The starting design was an 88-residue helical minibinder set against the strands and loops of large ribosomal subunit protein eL14 from Sulfolobus acidocaldarius. Every structure and binding outcome described here came from computation, not experiment.

Target sequence: MPAIEIGRICVKTRGREAGKKCVIVDIIDSNFVLVTGPKEINGVKRRRVNILHIEPTDKKVEINKGATDQEVKQAIEQSGLTDFIKEAVKPKIPVI

Starting binder sequence: HKVNFYKMSVEEILEYLKNVSMDELAEALFILWETRLYGEYFKEIDKLLKKKIGEKKFNEFIKLGEDYDQGIITAEQFKRKIDELLNQ

Here is the predicted structure of the unmutated complex.
């Protein structure tokens, strides 16, 4: 499983934004990280999130701790991952 | 008995939310928020809630969920505060 670390692209698994991707920009403590989409790319706000409510992907961007949303956007664009960030992960459980 | 939303279509989920008591709605919203289902159907659920409880209470509910997601309130507090909000 990929590491929870600064620059890791993750999928949010709970709440109103579940299925959307985010980038870890800071590690707050053993339970919480700070993430952003950023909002300009996919609508995901810069927010604290419980580590248990995200799943890391195998993709990351190169940013420094505490990177601004603009710096994260630039890193995503330089890595060619804009479309990856915009693509939501659909829940596997079917509508029945 | 507890409702299993994973066995239901989006139409069935929305019909359930439309027809239940406020106590049952509060429990359902907590469960949906704790799963991927709220995010999957957020447009439909948001629309139904705005009609059923009004935009003011809907916005307050969303704020509670954001506080929970950020660790400002616990899961137990989120569940209780939804119930309090809907039964005002």
């Amino acid at each position: 499983m990929p590491a929870i670390e600064i620059g890791r692209i993750c999928v949010k698994t709970r709440g109103r934004e579940a299925g959307k991707k985010c980038v870890i920009v800071d590690i707050i403590d053993s339970n919480f990280v700070l993430v952003t989409g950023p909002k300009e790319i996919n609508g995901v706000k810069r927010r604290r999130v419980n580590i248990l409510h995200i799943e890391p992907t195998d993709k990351k961007v190169e940013i420094n701790k505490g990177a601004t949303d603009q710096e994260v956007k630039q890193a995503i664009e330089q890595s060619g991952l804009t479309d990856f960030i915009k693509e939501a992960v659909k829940p596997k459980i079917p509508v029945i | 008995h507890k409702v299993n939303f994973y066995k239901m279509s989006v139409e069935e989920i929305l019909e359930y939310l439309k027809n239940v008591s406020m106590d049952e709605l509060a429990e359902a919203l907590f469960i949906l928020w704790e799963t991927r289902l709220y995010g999957e159907y957020f447009k439909e659920i948001d629309k139904l809630l705005k009609k059923k409880i009004g935009e003011k209470k809907f916005n307050e509910f969303i704020k509670l969920g954001e506080d929970y997601d950020q660790g400002i309130i616990t899961a137990e507090q989120f569940k209780r505060k939804i119930d309090e909000l809907l039964n005002q």

The binder's second and third helices gathered around a target loop. Binder Trp33 and Gly39 formed main-chain hydrogen bonds with target Gly15, while target Arg16 lay against binder Trp33, Tyr38 and Phe42 and paired with Asp46. Further salt bridges joined binder Glu34, Arg36 and Glu66 to target Arg14, Glu55 and Lys45, respectively. From the fourth helix, binder Gln70 reached target Arg47 and Arg48. Each mutant was built on, and compared with, the best design so far, termed the incumbent.

## Mutant 1: Y6L+R36S

Binder Tyr6 grazed target Pro94, and binder Arg36 lay against Thr13, Ala18 and Pro91 while pairing with Glu55. Replacing both left computed binding about the same. Leu6 met target Pro94 and Ile96, and Ser36 hydrogen-bonded to the Val95 backbone, perhaps offsetting the arginine's lost contacts. Neither change was kept.

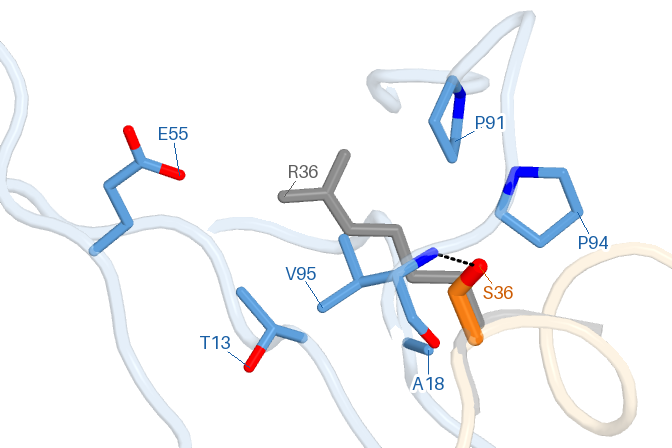
R36S near target Thr13, Glu55, Pro91 and Val95, with the old side chain gray, the new one orange and target residues blue. In every panel, a dashed line is a polar contact in that particular model; the text goes by what most predictions agree on, which may be fewer bonds.

## Mutant 2: I62V+D69E

On the fourth helix, Ile62 only brushed target Arg16, and Asp69 sat at the fringe of target Gly15, Phe32 and Arg48 through Asn50. This mutant ranked higher and became the incumbent. Val62 settled against Arg16, while Glu69 contacted target Val49 and formed a salt bridge with Lys12. Glutamate's extra reach plausibly outweighed its closeness to the acidic target Glu17, although the changes were not tested separately.

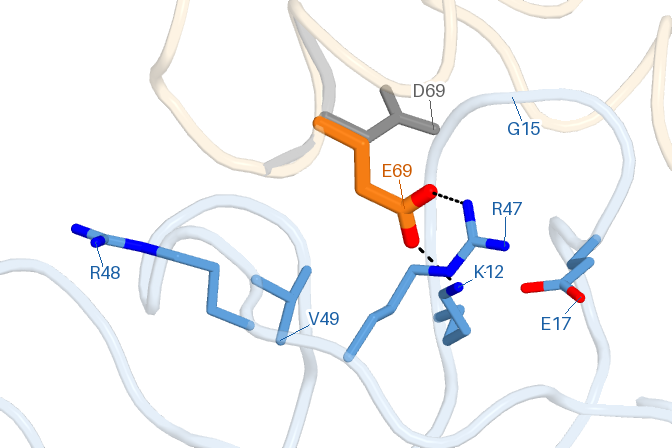
D69E among target Lys12, Glu17, Arg47 and Val49.

## Mutant 3: W33R+R36F+E40V

Binder Trp33 covered target Gly15 and Arg16, Arg36 bridged to target Glu55, and both Arg36 and Glu40 touched target Pro91. The calculation had no clear preference, so the incumbent stood. Arg33 preserved the main-chain bond to Gly15, though binder Gly39 lost its own. Phe36 and Val40 both met Pro91, and such nonpolar contact may have compensated.

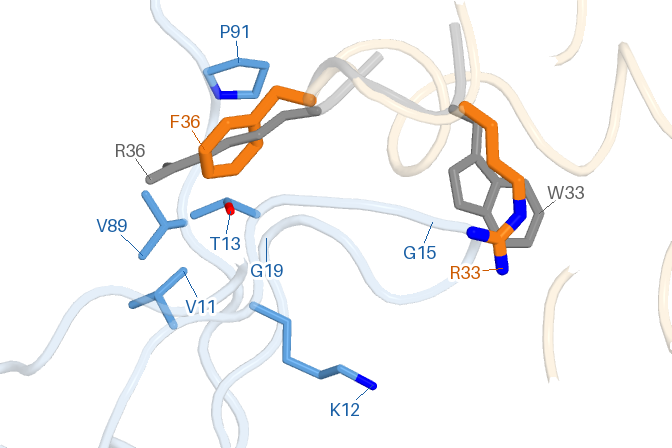
R36F and W33R with target Thr13, Gly15, Gly19 and Pro91.

## Mutant 4: R36P+D46E

In the incumbent, Arg36 also hydrogen-bonded to the backbone of target Lys90, and Asp46 paired with target Arg16. Computed binding went up, and both changes were carried forward. Pro36 retained only the contact with target Pro91, Glu46 maintained the salt bridge, and binder Phe42 regained contact with Arg16. Proline may suit the start of the third helix, or the longer acid may reach Arg16 more comfortably.

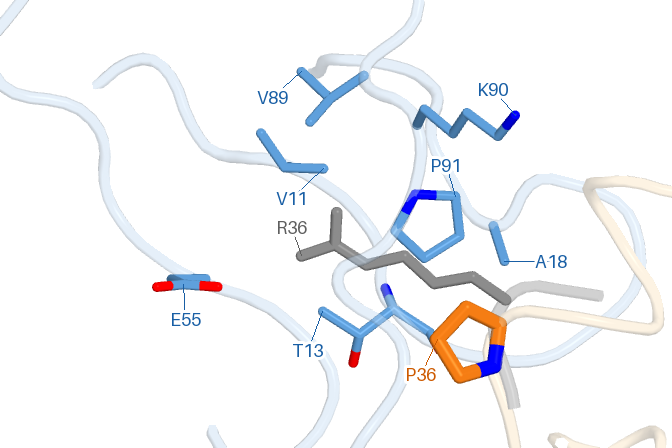
R36P beside target Thr13, Glu55, Lys90 and Pro91.

## Mutant 5: V20A+T35S

Both binder positions lay in loops, Val20 without lasting target contact and Thr35 skimming target Thr13, Arg14 and Gly15. The ranking hardly moved, and the pair was set aside. Ala20 and Ser35 behaved like their predecessors. Binder Glu34 lost its salt bridge to Arg14 while Glu66 gained one to target Arg16, possibly an even exchange.

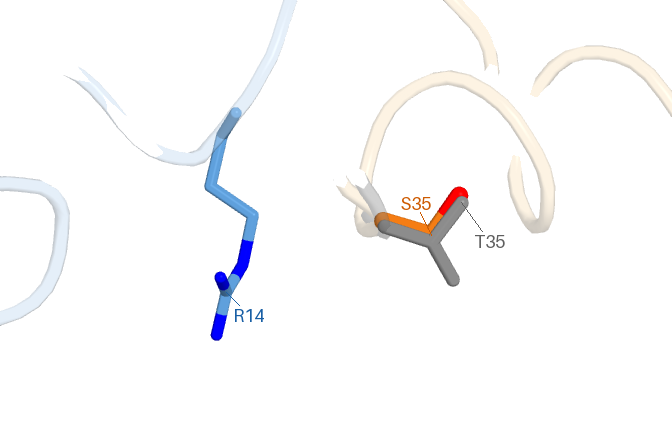
T35S next to target Arg14.

## Mutant 6: T35S+V62Y

The change at the lightly engaged Thr35 was repeated alongside replacement of Val62, which rested on target Arg16. The calculation disfavored this combination. Tyr62 still touched Arg16, but binder Trp33 no longer did. Since T35S had appeared harmless in mutant 5, crowding by the tyrosine ring was the likelier cause.

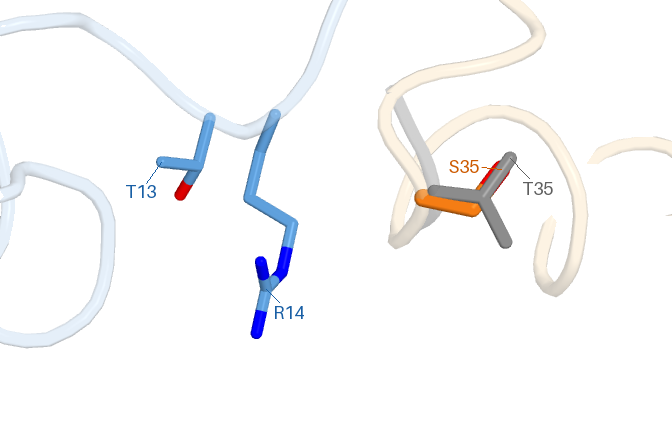
T35S with target Thr13 and Arg14.

## Mutant 7: T35S+F42K+E46D

Here T35S accompanied changes to two partners of target Arg16: Phe42, which lay against it, and Glu46, which balanced its charge. Predicted binding stayed roughly level, and nothing was adopted. Asp46 kept the salt bridge, whereas Lys42 put a positive charge beside the arginine. A new pairing of binder Glu69 with target Arg47 may have offset that repulsion.

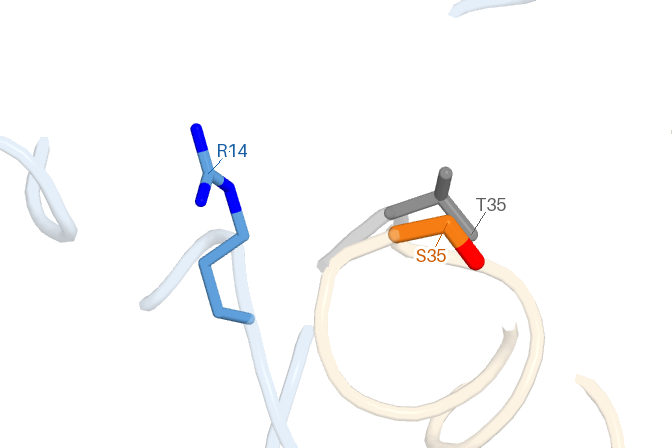
T35S alongside target Arg14.

## Mutant 8: K7N+F58S+V62W

Binder Lys7 touched target Ile96, while Val62 and, marginally, Phe58 touched target Arg16. The mutant ranked lower. Asn7 and Ser58 made no stable contact, and although Trp62 met Arg16, binder Trp33 and Tyr38 both lost it. As in mutant 6, a large ring at position 62 seemed to displace the arginine's other partners, but the accompanying changes could also have mattered.

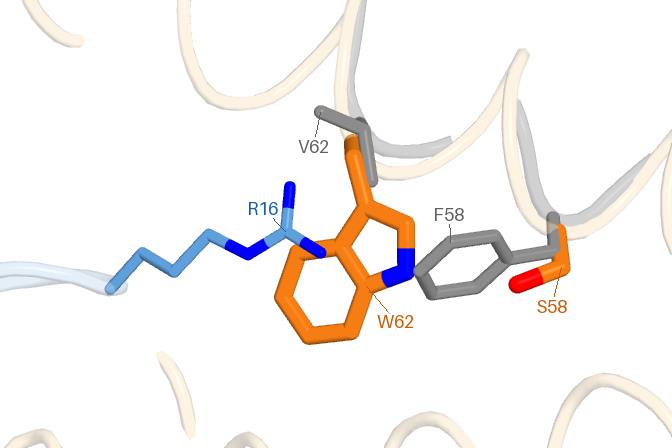
V62W and F58S around target Arg16.

## Mutant 9: W33S+Q70W

Trp33 held target Gly15 and Arg16, and Gln70 leaned on target Arg48. Computed binding went down sharply. The binder could not be placed reliably, so no new contacts could be read. Losing the large ring at position 33, adding one at position 70, or both may have spoiled the fit.

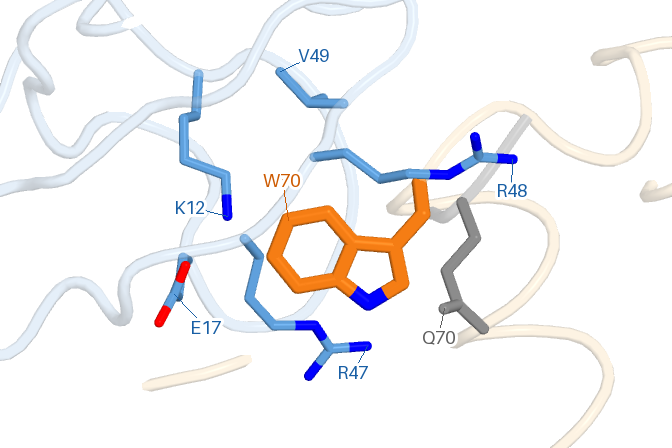
Q70W near target Arg47, Arg48 and Val49, with the old binder laid onto the new pose.

## Mutant 10: E40G+F42Q+E46D

Along the third helix, Glu40 contacted target Pro91, and Phe42 and Glu46 engaged target Arg16. The result was a near tie, leaving the incumbent in place. Gly40 largely gave up Pro91, but Gln42 hydrogen-bonded to the Arg16 backbone and Asp46 retained the salt bridge. An aromatic ring at position 42 thus appeared dispensable.

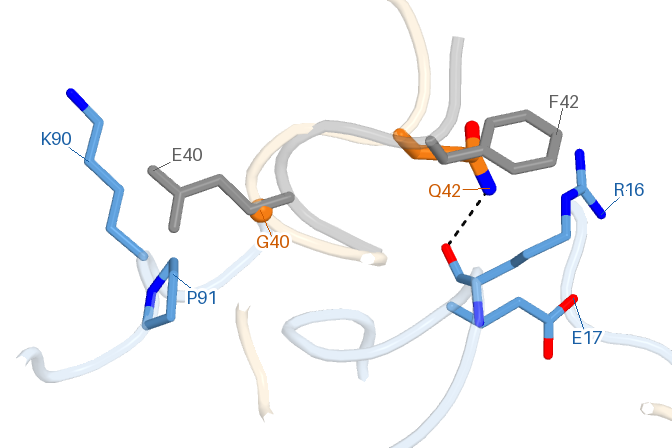
E40G and F42Q with target Arg16, Glu17, Lys90 and Pro91.

## Mutant 11: T35S+E40A+F42A

Three binder side chains were shortened: Thr35 near target Thr13, Glu40 on target Pro91 and Phe42 on target Arg16. Together the changes were predicted to boost binding, and all entered the incumbent. Ala40 kept the Pro91 contact and binder Leu37 joined it, while Ser35 and Ala42 touched the target only lightly. Small, helix-favoring alanines may have let the third helix seat better, though no single change could be credited.

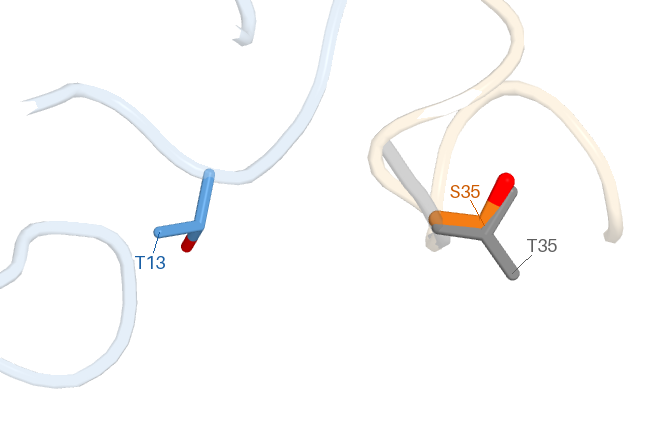
T35S beside target Thr13.

## Mutant 12: W33E+G39M

Binder Trp33 and Gly39 both made main-chain hydrogen bonds to target Gly15. Their replacement was strongly disfavored by the calculation, and no trustworthy arrangement of the complex emerged. Glutamate probably could not replace the tryptophan's broad surface, and methionine may have obstructed the close approach that glycine allowed.

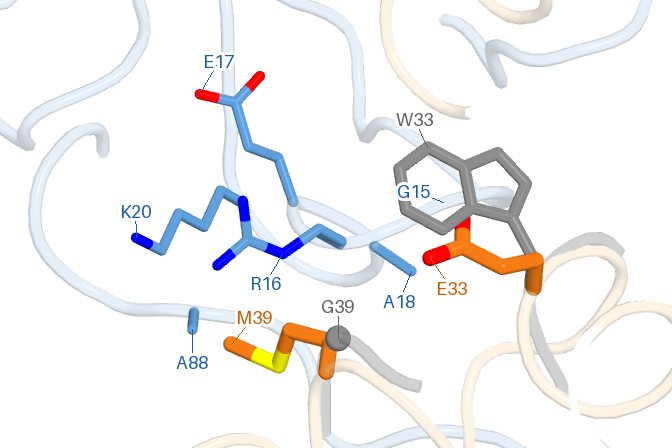
G39M and W33E near target Gly15, Arg16 and Ala18.

## Mutant 13: E34L+G71M

Glu34 formed a salt bridge with target Arg14, and Gly71 lay at the edge of target Phe32. This mutant ranked far lower. Met71 gained contact with target Asn31 and Phe32, but Leu34 scarcely reached Arg14, and binder Glu66 lost its pairing with target Lys45. The added nonpolar contact apparently could not make up for poorer charge matching.

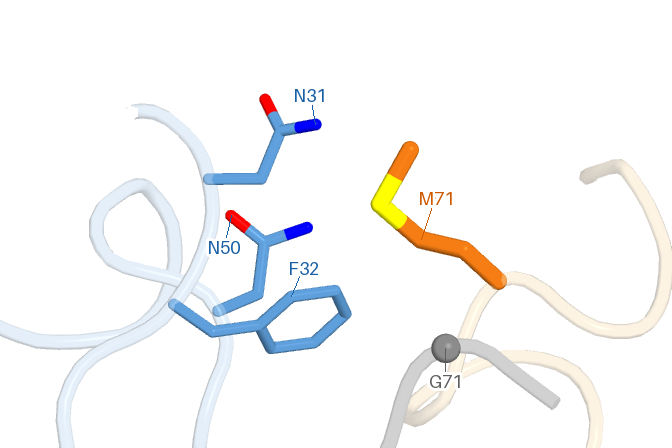
G71M with target Asn31, Phe32 and Asn50.

## Mutant 14: S35T+E46D

Starting residues were restored at Ser35, loosely adjoining target Thr13 through Gly15, and at Glu46, paired with target Arg16. Computed binding went down. Both positions kept their contacts, yet binder Glu34 lost its bridge to target Arg14 and Leu37 left target Pro91. A subtle shift in seating was possible, but the local contacts did not explain the result.

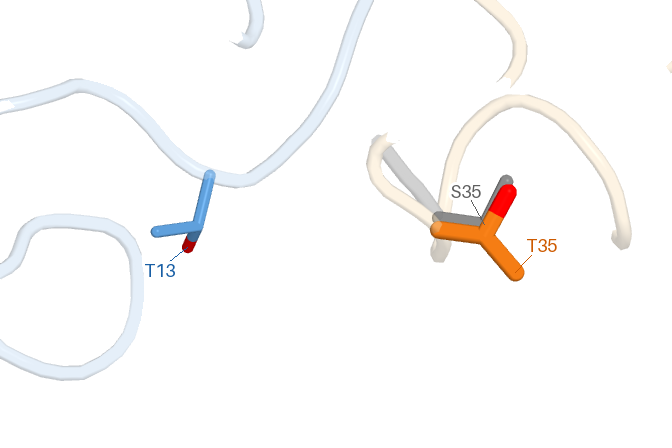
S35T next to target Thr13.

## Mutant 15: E34L+V62Q

Before the changes, Glu34 paired with target Arg14 and Val62 rested against target Arg16. The pair was predicted to diminish binding greatly. Leu34 and Gln62 made only glancing contact with those arginines, and binder Glu66 disengaged from target Arg47. A second large drop involving E34L suggested that leucine suited this basic site poorly, although it was never tested alone.

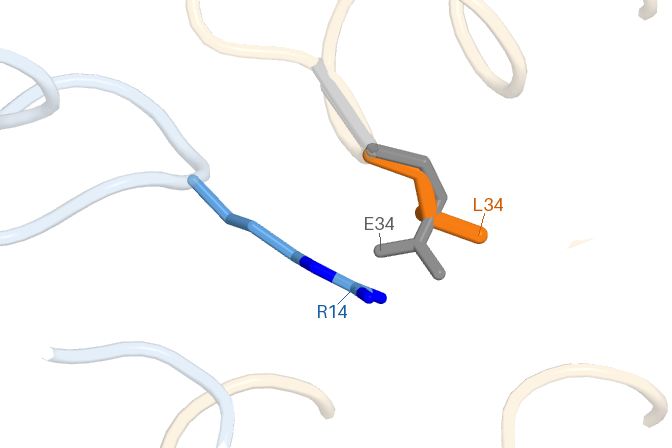
E34L beside target Arg14.

## Mutant 16: E34Y+G39V+Y68N

Binder Glu34, Gly39 and Tyr68 engaged target Arg14, Gly15 and His53, respectively. With all three replaced, computed binding fell steeply. Tyr34 lay against Arg14 without balancing its charge, and Asn68 lost hold of the target. Val39 touched target Arg16, Ala18 and Pro91, but neither it nor binder Trp33 bonded to Gly15, suggesting that the branched side chain pushed the backbones apart.

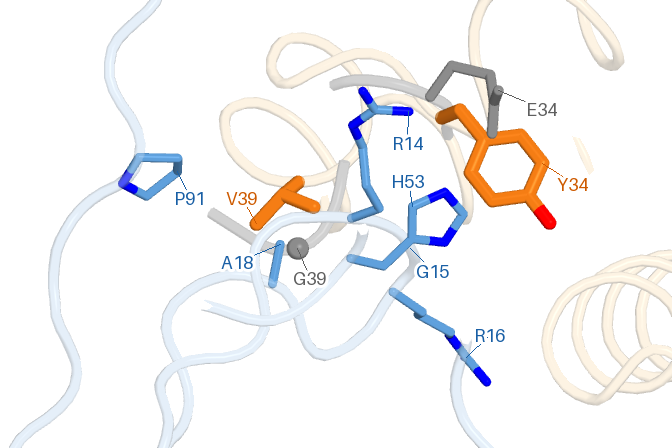
G39V and E34Y among target Arg14, Gly15, Arg16 and Pro91.

## Mutant 17: L37W+Q70D

Leu37 sat on target Pro91, and Gln70 lay along target Arg47 and Arg48. The calculation heavily disfavored the mutant, even though Trp37 kept the Pro91 contact and Asp70 formed a salt bridge with Arg47. Binder Glu66 lost its bridges to target Lys45 and Arg47, so the new acid may have competed with it. The contacts did not fully account for so large a drop.

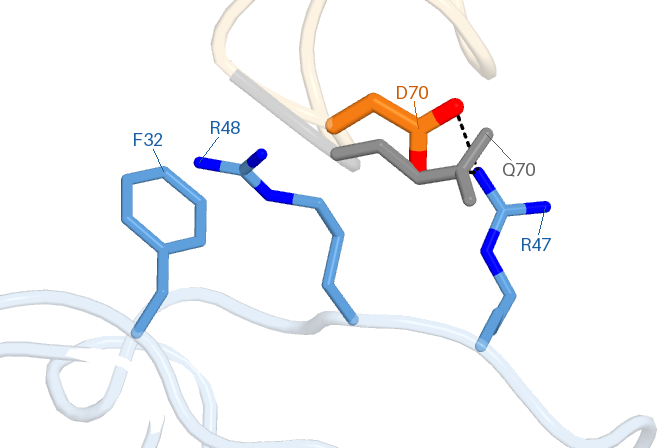
Q70D with target Phe32, Arg47 and Arg48.

## Mutant 18: E46D+Y68Q

Glu46 paired with target Arg16, and Tyr68 rested on target His53. The mutant ranked below the incumbent. Asp46 kept its salt bridge, but Gln68 hardly reached His53. As in mutant 14, binder Glu34 and Leu37 lost their target partners, hinting that the shorter acid shifted the binder in this background, although E46D had been tolerated in mutants 7 and 10.

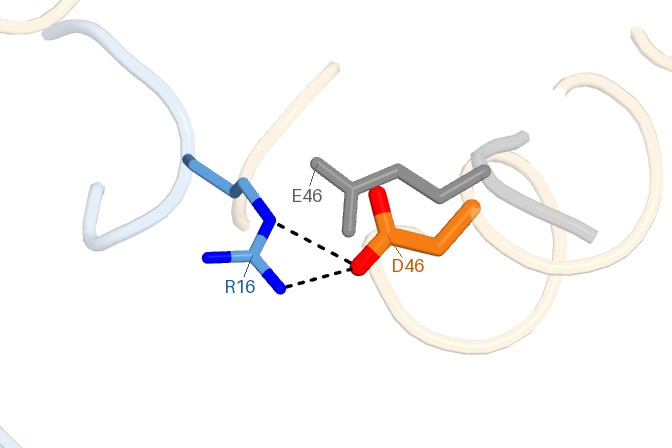
E46D next to target Arg16.

## What the target wants from a binder

The best design of the series was mutant 11, which carried T35S+R36P+E40A+F42A+D46E+I62V+D69E. It ranked far higher than the start, and its interface was predicted with confidence.

Final binder sequence: HKVNFYKMSVEEILEYLKNVSMDELAEALFILWESPLYGAYAKEIEKLLKKKIGEKKFNEFVKLGEDYEQGIITAEQFKRKIDELLNQ

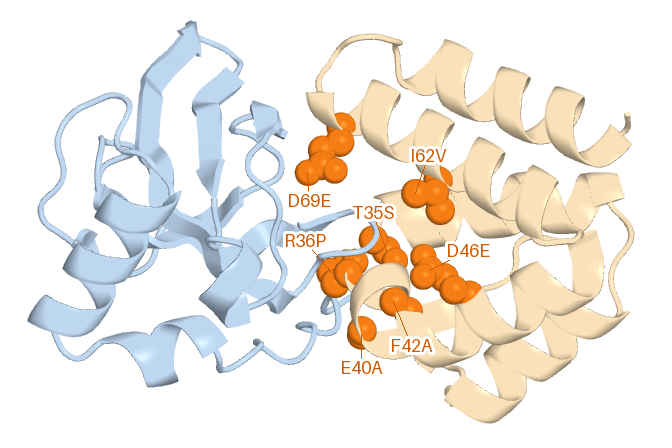
The final complex, with the target pale blue, the binder pale orange and side chains that differ from the start shown as orange spheres.

The predictions favored a binder that brought its backbone close to target Gly15 and met the surrounding basic residues with acids. Binder Trp33 and Gly39 supplied the main-chain hydrogen bonds, while Trp33, Tyr38 and a compact Val62 flanked target Arg16. Binder glutamates provided the charge: Glu34 for target Arg14, Glu46 for Arg16, Glu66 for Lys45 and Arg47, and Glu69 for Lys12 and Arg47. Target Pro91 was best served by modest nonpolar residues, namely binder Pro36, Leu37 and Ala40, accompanied by small side chains at positions 35 and 42. Binder Tyr68 against target His53, and Gln70 along target Arg47 and Arg48, extended the interface.

The calculations disfavored mutants with a side chain added at binder position 39, an uncharged residue at 34, a large ring at 62, or serine or glutamate at 33, where arginine was tolerated. Mutants replacing Tyr68 or Gln70 also ranked lower. Because every change was made in combination, these preferences remained inferences, firmest where different mutants at one position pointed the same way.